# Side-chain swaps in a minibinder against a four-helix bundle protein

The target was a four-helix bundle protein from a Planctomycetota bacterium, or possibly one domain of it. The binding site lay mainly along its C-terminal helices, where charged residues flanked aromatic and aliphatic side chains.

Target sequence: MLGIKAALAALGAGRGLDPCARGLGGAGKEHHMVRFEELQIWQRARVPARDIHALARGMRGDVELASQMRRAAISIVSNIAEGAERTSQADFRRFLVIARGSCGELRAQLFLSVDFGHLSADHFDRLYDESVQLGRMILDTALGR

Starting binder, 63 residues forming two helices: MTDEETTEILKELYDEAMDRLEQVKEKASIKNGPGKYTPEELEKLKALSAIIAFLEERLLERQ

All structures and binding outcomes described here were computed, not measured. Each step swapped one or two binder residues in the incumbent, the best design up to that point.

## Step 1: glutamine 23 to arginine, lysine 46 to alanine

In the first helix, Gln23 touched target Arg15; in the second, Lys46 lay against target Phe111 and formed a salt bridge with target Asp115. Predicted affinity for this pair was severely compromised. The binder shifted, Arg23 found no steady partner, and Ala46 kept only the Phe111 contact. The lost salt bridge probably contributed, although the swaps were not separated.

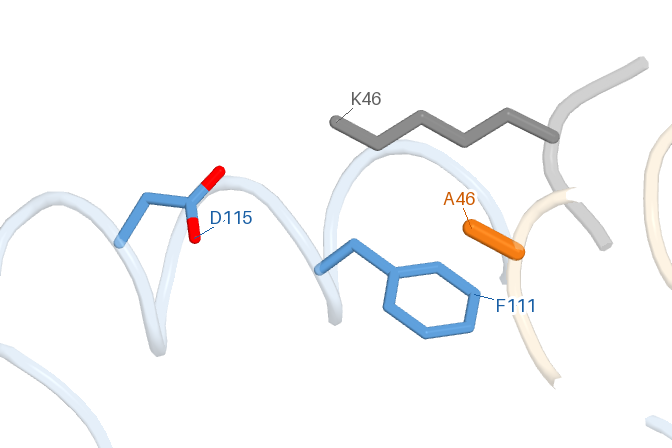
Lysine 46 to alanine beside target Phe111 and Asp115, with the old side chain gray, the new one orange and target residues blue. Dashes in these pictures mark polar contacts in a single prediction; the text goes by what most predictions agree on, which may be fewer bonds.

## Step 2: glutamate 16 to glutamine, methionine 18 to phenylalanine

On the first helix, Glu16 paired with target Lys5 and touched target Leu8, while Met18 rested on target Val132 and Arg136. With these swaps, modelled affinity fell sharply. Phe18 kept both neighbours, but Gln16 disengaged and the binder moved. Either the lost charge or the bulkier ring may have been responsible.

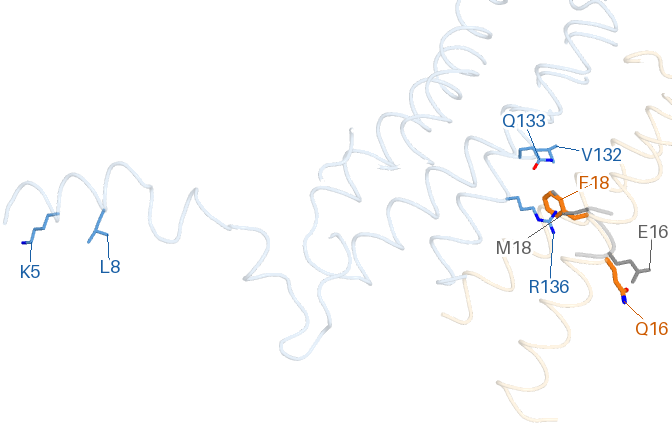
Methionine 18 to phenylalanine and glutamate 16 to glutamine, with target Lys5, Leu8, Val132 and Arg136.

## Step 3: leucine 45 to methionine, glutamine 63 to leucine

Leu45, in the second helix, contacted target Phe111 and Tyr128, with a backbone hydrogen bond to the latter. Terminal Gln63 grazed target Arg93, Ala142 and Leu143. On this prediction, the swaps made binding weaker. Leu63 settled against all three residues, but the hydrogen bond at position 45 disappeared and the pose changed, which may have outweighed the added packing.

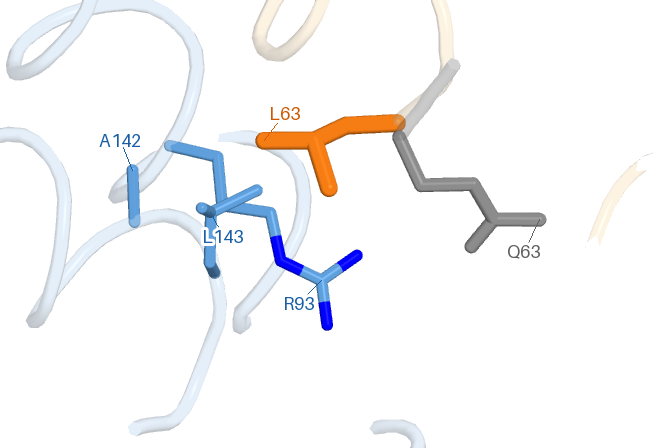
Glutamine 63 to leucine, with target Arg93, Ala142 and Leu143.

## Step 4: lysine 46 to glutamine, leucine 48 to glutamine

Lys46 engaged target Phe111 and Asp115, and nearby Leu48 touched target Leu11. Relative to the incumbent, computed binding deteriorated. In a shifted pose, Gln46 retained only Phe111 and Gln48 had no lasting contact. Losing either the charge pair or the hydrophobic contact could explain the decline.

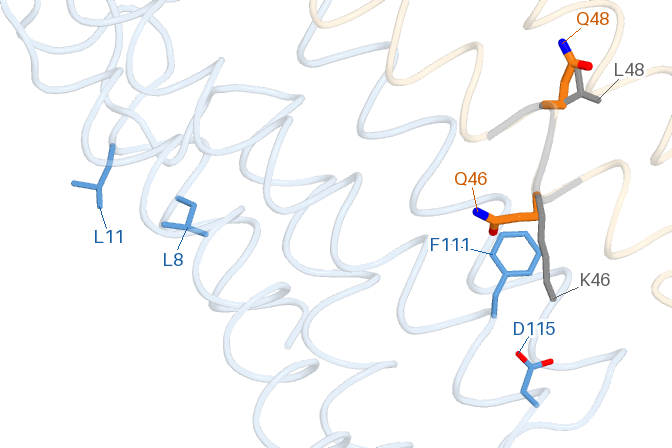
Lysine 46 and leucine 48 to glutamine, with target Leu8, Leu11, Phe111 and Asp115.

## Step 5: isoleucine 51 to lysine

Ile51, in the second helix, sat against target Leu8. The swap amounted to a downgrade in predicted binding. Lys51 held no steady target contact and the binder repositioned, suggesting that a charged side chain substituted poorly for nonpolar packing.

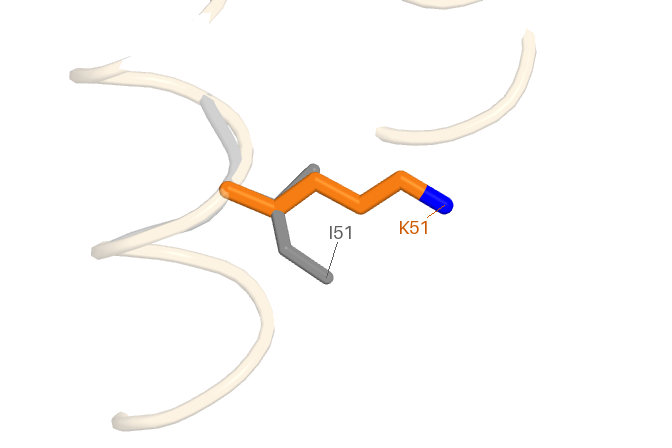
Isoleucine 51 to lysine, with the old binder overlaid on the new pose and no target residue near enough to draw.

## Step 6: serine 49 to aspartate, glutamate 57 to lysine

Along the second helix, Ser49 hydrogen-bonded to target Tyr128, and Glu57 only brushed target Arg100. Introducing both swaps gave much tighter predicted binding, and this design became the incumbent. Asp49 kept the hydrogen bond, nestled among target Arg107, Phe111 and Tyr128, and formed a salt bridge with Arg107. Lys57 remained peripheral. A carboxylate serving two polar partners offered a plausible explanation, but neither swap was tested alone.

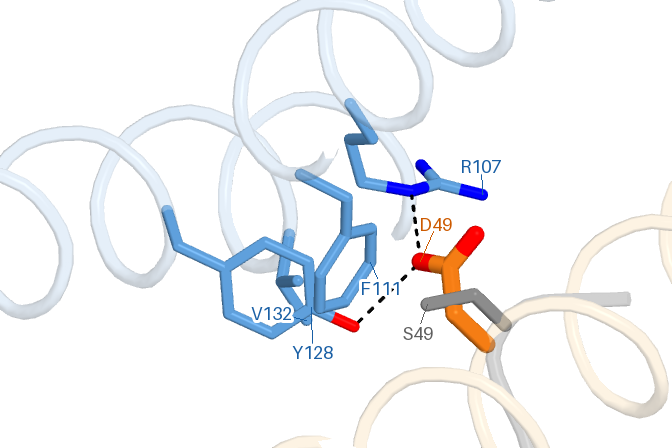
Serine 49 to aspartate, with target Arg107, Phe111, Tyr128 and Val132.

## Step 7: tyrosine 14 to phenylalanine, lysine 25 to valine

In the first helix, Tyr14 lay on target Arg136 and Leu139, and Lys25 formed salt bridges with target Asp125 and Asp129. Expected affinity was heavily compromised. The binder could not be placed reliably, so its new contacts were unknown. Removing a positive charge beside two aspartates may have mattered, as may losing the tyrosine hydroxyl.

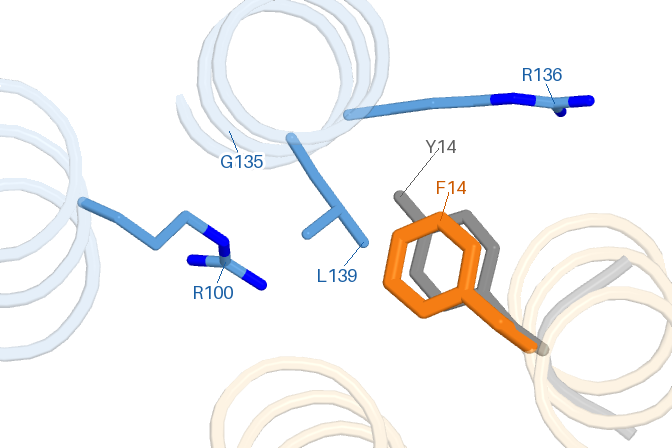
Tyrosine 14 to phenylalanine, with target Arg100, Gly135, Arg136 and Leu139.

## Step 8: leucine 10 to tyrosine, leucine 60 to phenylalanine

Leu10, in the first helix, touched target Met1; Leu60, late in the second, met target Val97, Arg100 and Leu139. With both swaps, modelled affinity stayed about where it was, and neither was kept. The rings preserved those contacts, and Phe60 also reached target Leu96 and Ala142. Extra bulk appeared to be tolerated without benefit.

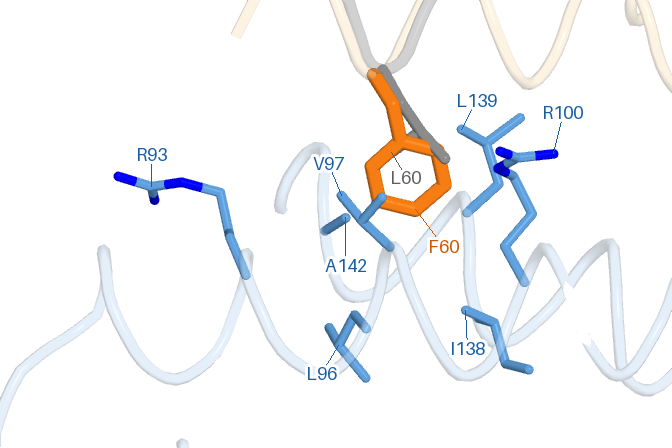
Leucine 60 to phenylalanine, with target Leu96, Val97, Arg100, Leu139 and Ala142.

## Step 9: methionine 18 to histidine

Met18 leaned on target Val132 and Arg136. On this prediction, histidine made binding little different, and the incumbent stood. His18 touched only Arg136, while binder Glu56 lost its bridge to target Arg107 and binder Leu59 left target Leu139. These contacts seemed dispensable in this setting.

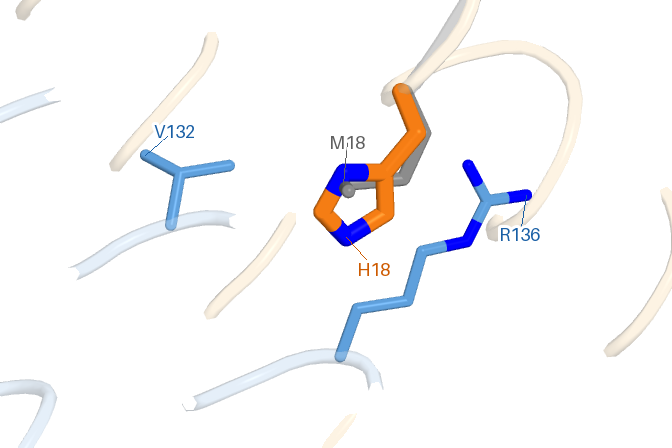
Methionine 18 to histidine near target Val132 and Arg136, with the old binder overlaid on the new pose.

## Step 10: alanine 53 to glutamate

Ala53, in the second helix, scarcely reached target Arg100 and Arg107. Relative to the incumbent, computed binding persisted essentially unchanged, and the swap was dropped. Glu53 formed salt bridges with both arginines. The cost of desolvating and ordering a long, charged side chain may have cancelled their benefit.

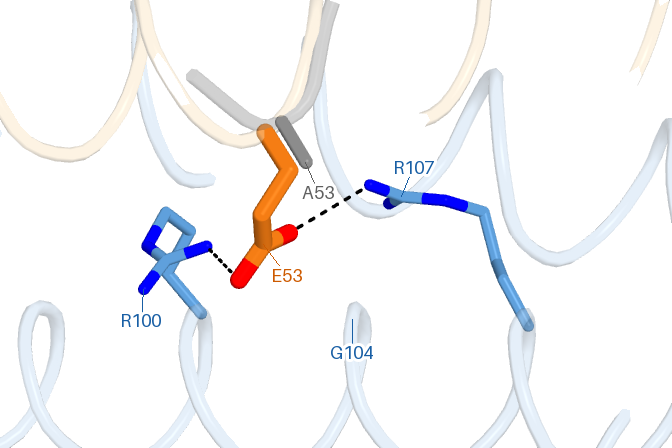
Alanine 53 to glutamate, with target Arg100, Gly104 and Arg107.

## Step 11: tyrosine 37 to isoleucine

Tyr37, in the loop between the helices, covered target Phe124 and Asp125 and hydrogen-bonded to the aspartate. The swap was a downgrade to expected binding. Ile37 merely skimmed target Ala121. Despite contacts gained elsewhere, the binder probably suffered from losing the reach of the ring and its hydroxyl.

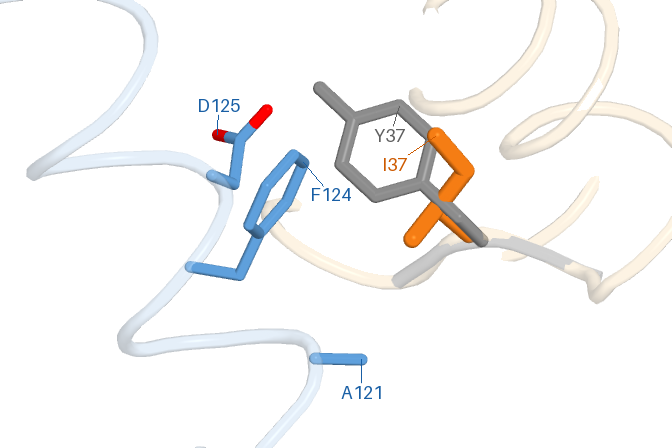
Tyrosine 37 to isoleucine, with target Ala121, Phe124 and Asp125.

## Step 12: alanine 53 to aspartate

Ala53 still made only glancing contact with target Arg100 and Arg107. Introducing aspartate gave tighter predicted binding, and the swap joined those from step 6 in a new incumbent. Asp53 formed a salt bridge with Arg100, and the pose shifted. Because glutamate had bridged both arginines without a gain, the shorter side chain or the altered pose probably mattered beyond charge alone.

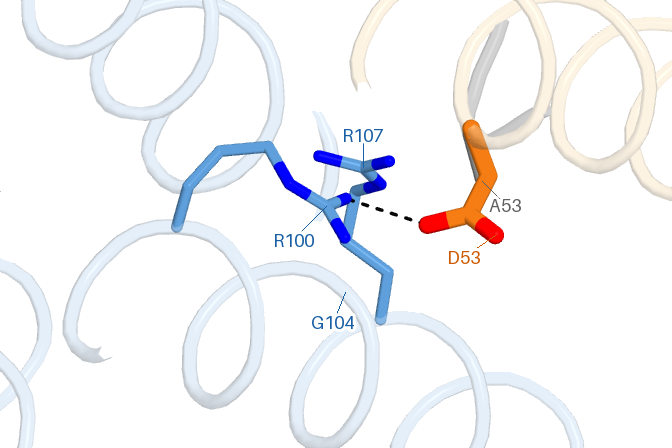
Alanine 53 to aspartate, with target Arg100, Gly104 and Arg107.

## Step 13: lysine 46 to isoleucine

Lys46 continued to lie across target Phe111 and pair with target Asp115. Predicted affinity for the isoleucine variant was compromised. Ile46 preserved the packing but could not form the salt bridge. This single swap, consistent with the alanine and glutamine variants, pointed to a need for positive charge here.

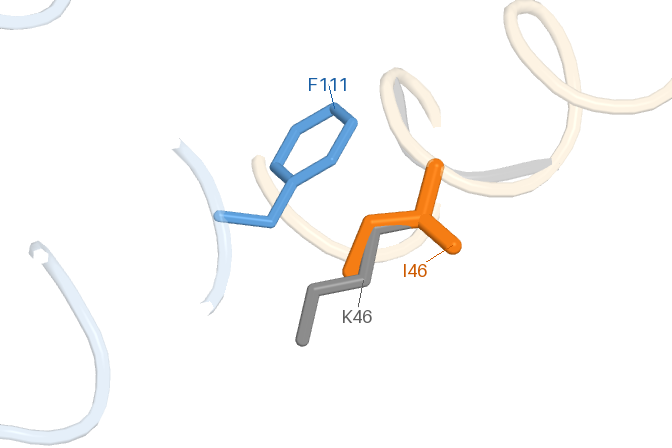
Lysine 46 to isoleucine near target Phe111, with the old binder overlaid on the new pose.

## Step 14: glutamate 22 to aspartate

Glu22, in the first helix, sat near the like charge of target Asp129. With aspartate, modelled affinity stayed roughly level, and the incumbent was retained. The binder shifted, leaving Asp22 in faint contact with target Gln133. Any repulsion relieved was presumably minor.

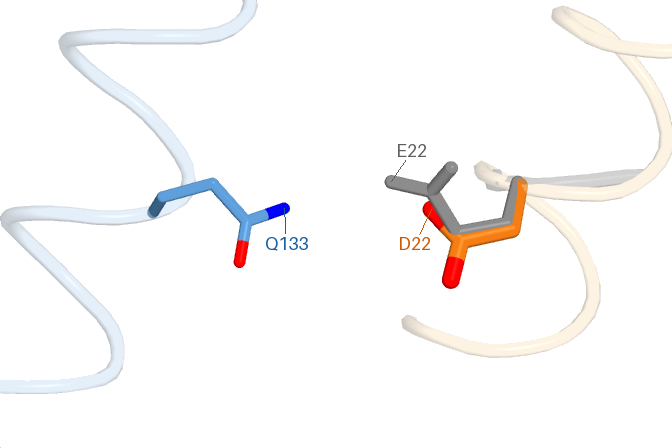
Glutamate 22 to aspartate near target Gln133, with the old binder overlaid on the new pose.

## Step 15: lysine 36 to glutamine, glutamate 56 to glutamine

Loop residue Lys36 grazed target Ala121, while Glu56, in the second helix, formed salt bridges with target Arg100 and Arg107. On this prediction, the swaps made no appreciable difference to binding and were not adopted. Gln36 stayed marginal, and Gln56 hydrogen-bonded to Arg100 and touched target Leu139. Binder Asp53 picked up a bridge to Arg107, possibly compensating for the lost charge.

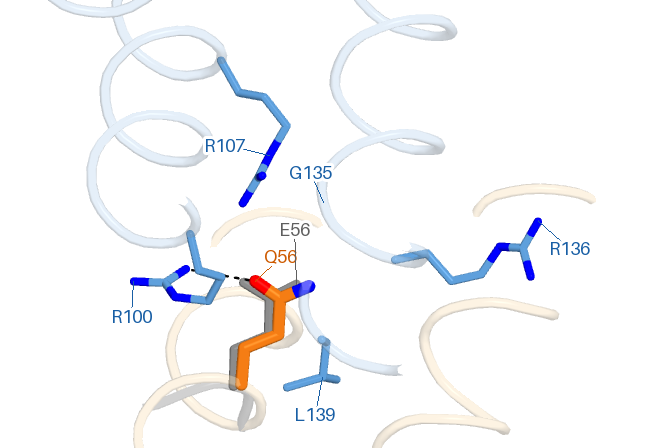
Glutamate 56 to glutamine near target Arg100, Arg107 and Leu139, with the old binder overlaid on the new pose.

## Step 16: tyrosine 14 to tryptophan, aspartate 53 to tyrosine

Tyr14 rested on target Arg136 and Leu139, and Asp53 paired with target Arg100. Relative to the incumbent, computed binding deteriorated greatly. Trp14 kept the same neighbours, whereas Tyr53 traded the salt bridge for packing against target Arg100 and Gly104. Bridges from binder Asp15 to target Arg136 and binder Glu56 to target Arg107 also vanished. Lost charge pairing was a likely cause, though neither swap could be singled out.

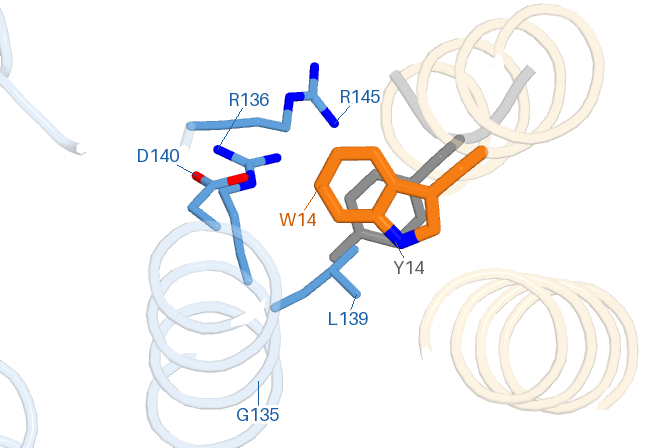
Tyrosine 14 to tryptophan, with target Gly135, Arg136, Leu139, Asp140 and Arg145.

## The final design and the target's preferences

The best design came from step 12 and carried serine 49 to aspartate, alanine 53 to aspartate and glutamate 57 to lysine. Its predicted binding was far stronger than that of the start, and its interface was modelled with confidence.

Final sequence: MTDEETTEILKELYDEAMDRLEQVKEKASIKNGPGKYTPEELEKLKALDAIIDFLEKRLLERQ

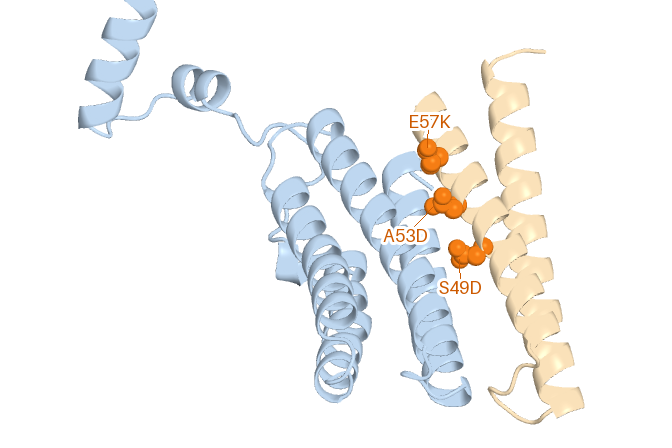
The final complex, with the target pale blue, the binder pale orange and side chains that differ from the start as orange spheres.

The predictions favored short acidic side chains facing the target's arginines: binder Asp53 at target Arg100 and, with its effect not separated from that of Lys57, binder Asp49 at target Arg107 and Tyr128. Opposite the target's acids, they favored binder Lys46 at target Asp115 and binder Tyr37 at target Asp125 and neighbouring Phe124. Keeping binder Tyr14 and Lys25 also looked prudent, although the evidence came only from paired swaps.

Binder leucines 21, 42, 45, 59 and 60 supplied nonpolar packing around these charge pairs, and positions 10, 18, 22, 36, 56 and 60 each tolerated an alternative without gain. The predictions argued against neutralizing position 46, replacing the ring at 37 with a shorter aliphatic group or, at least in the starting pose, placing lysine at 51.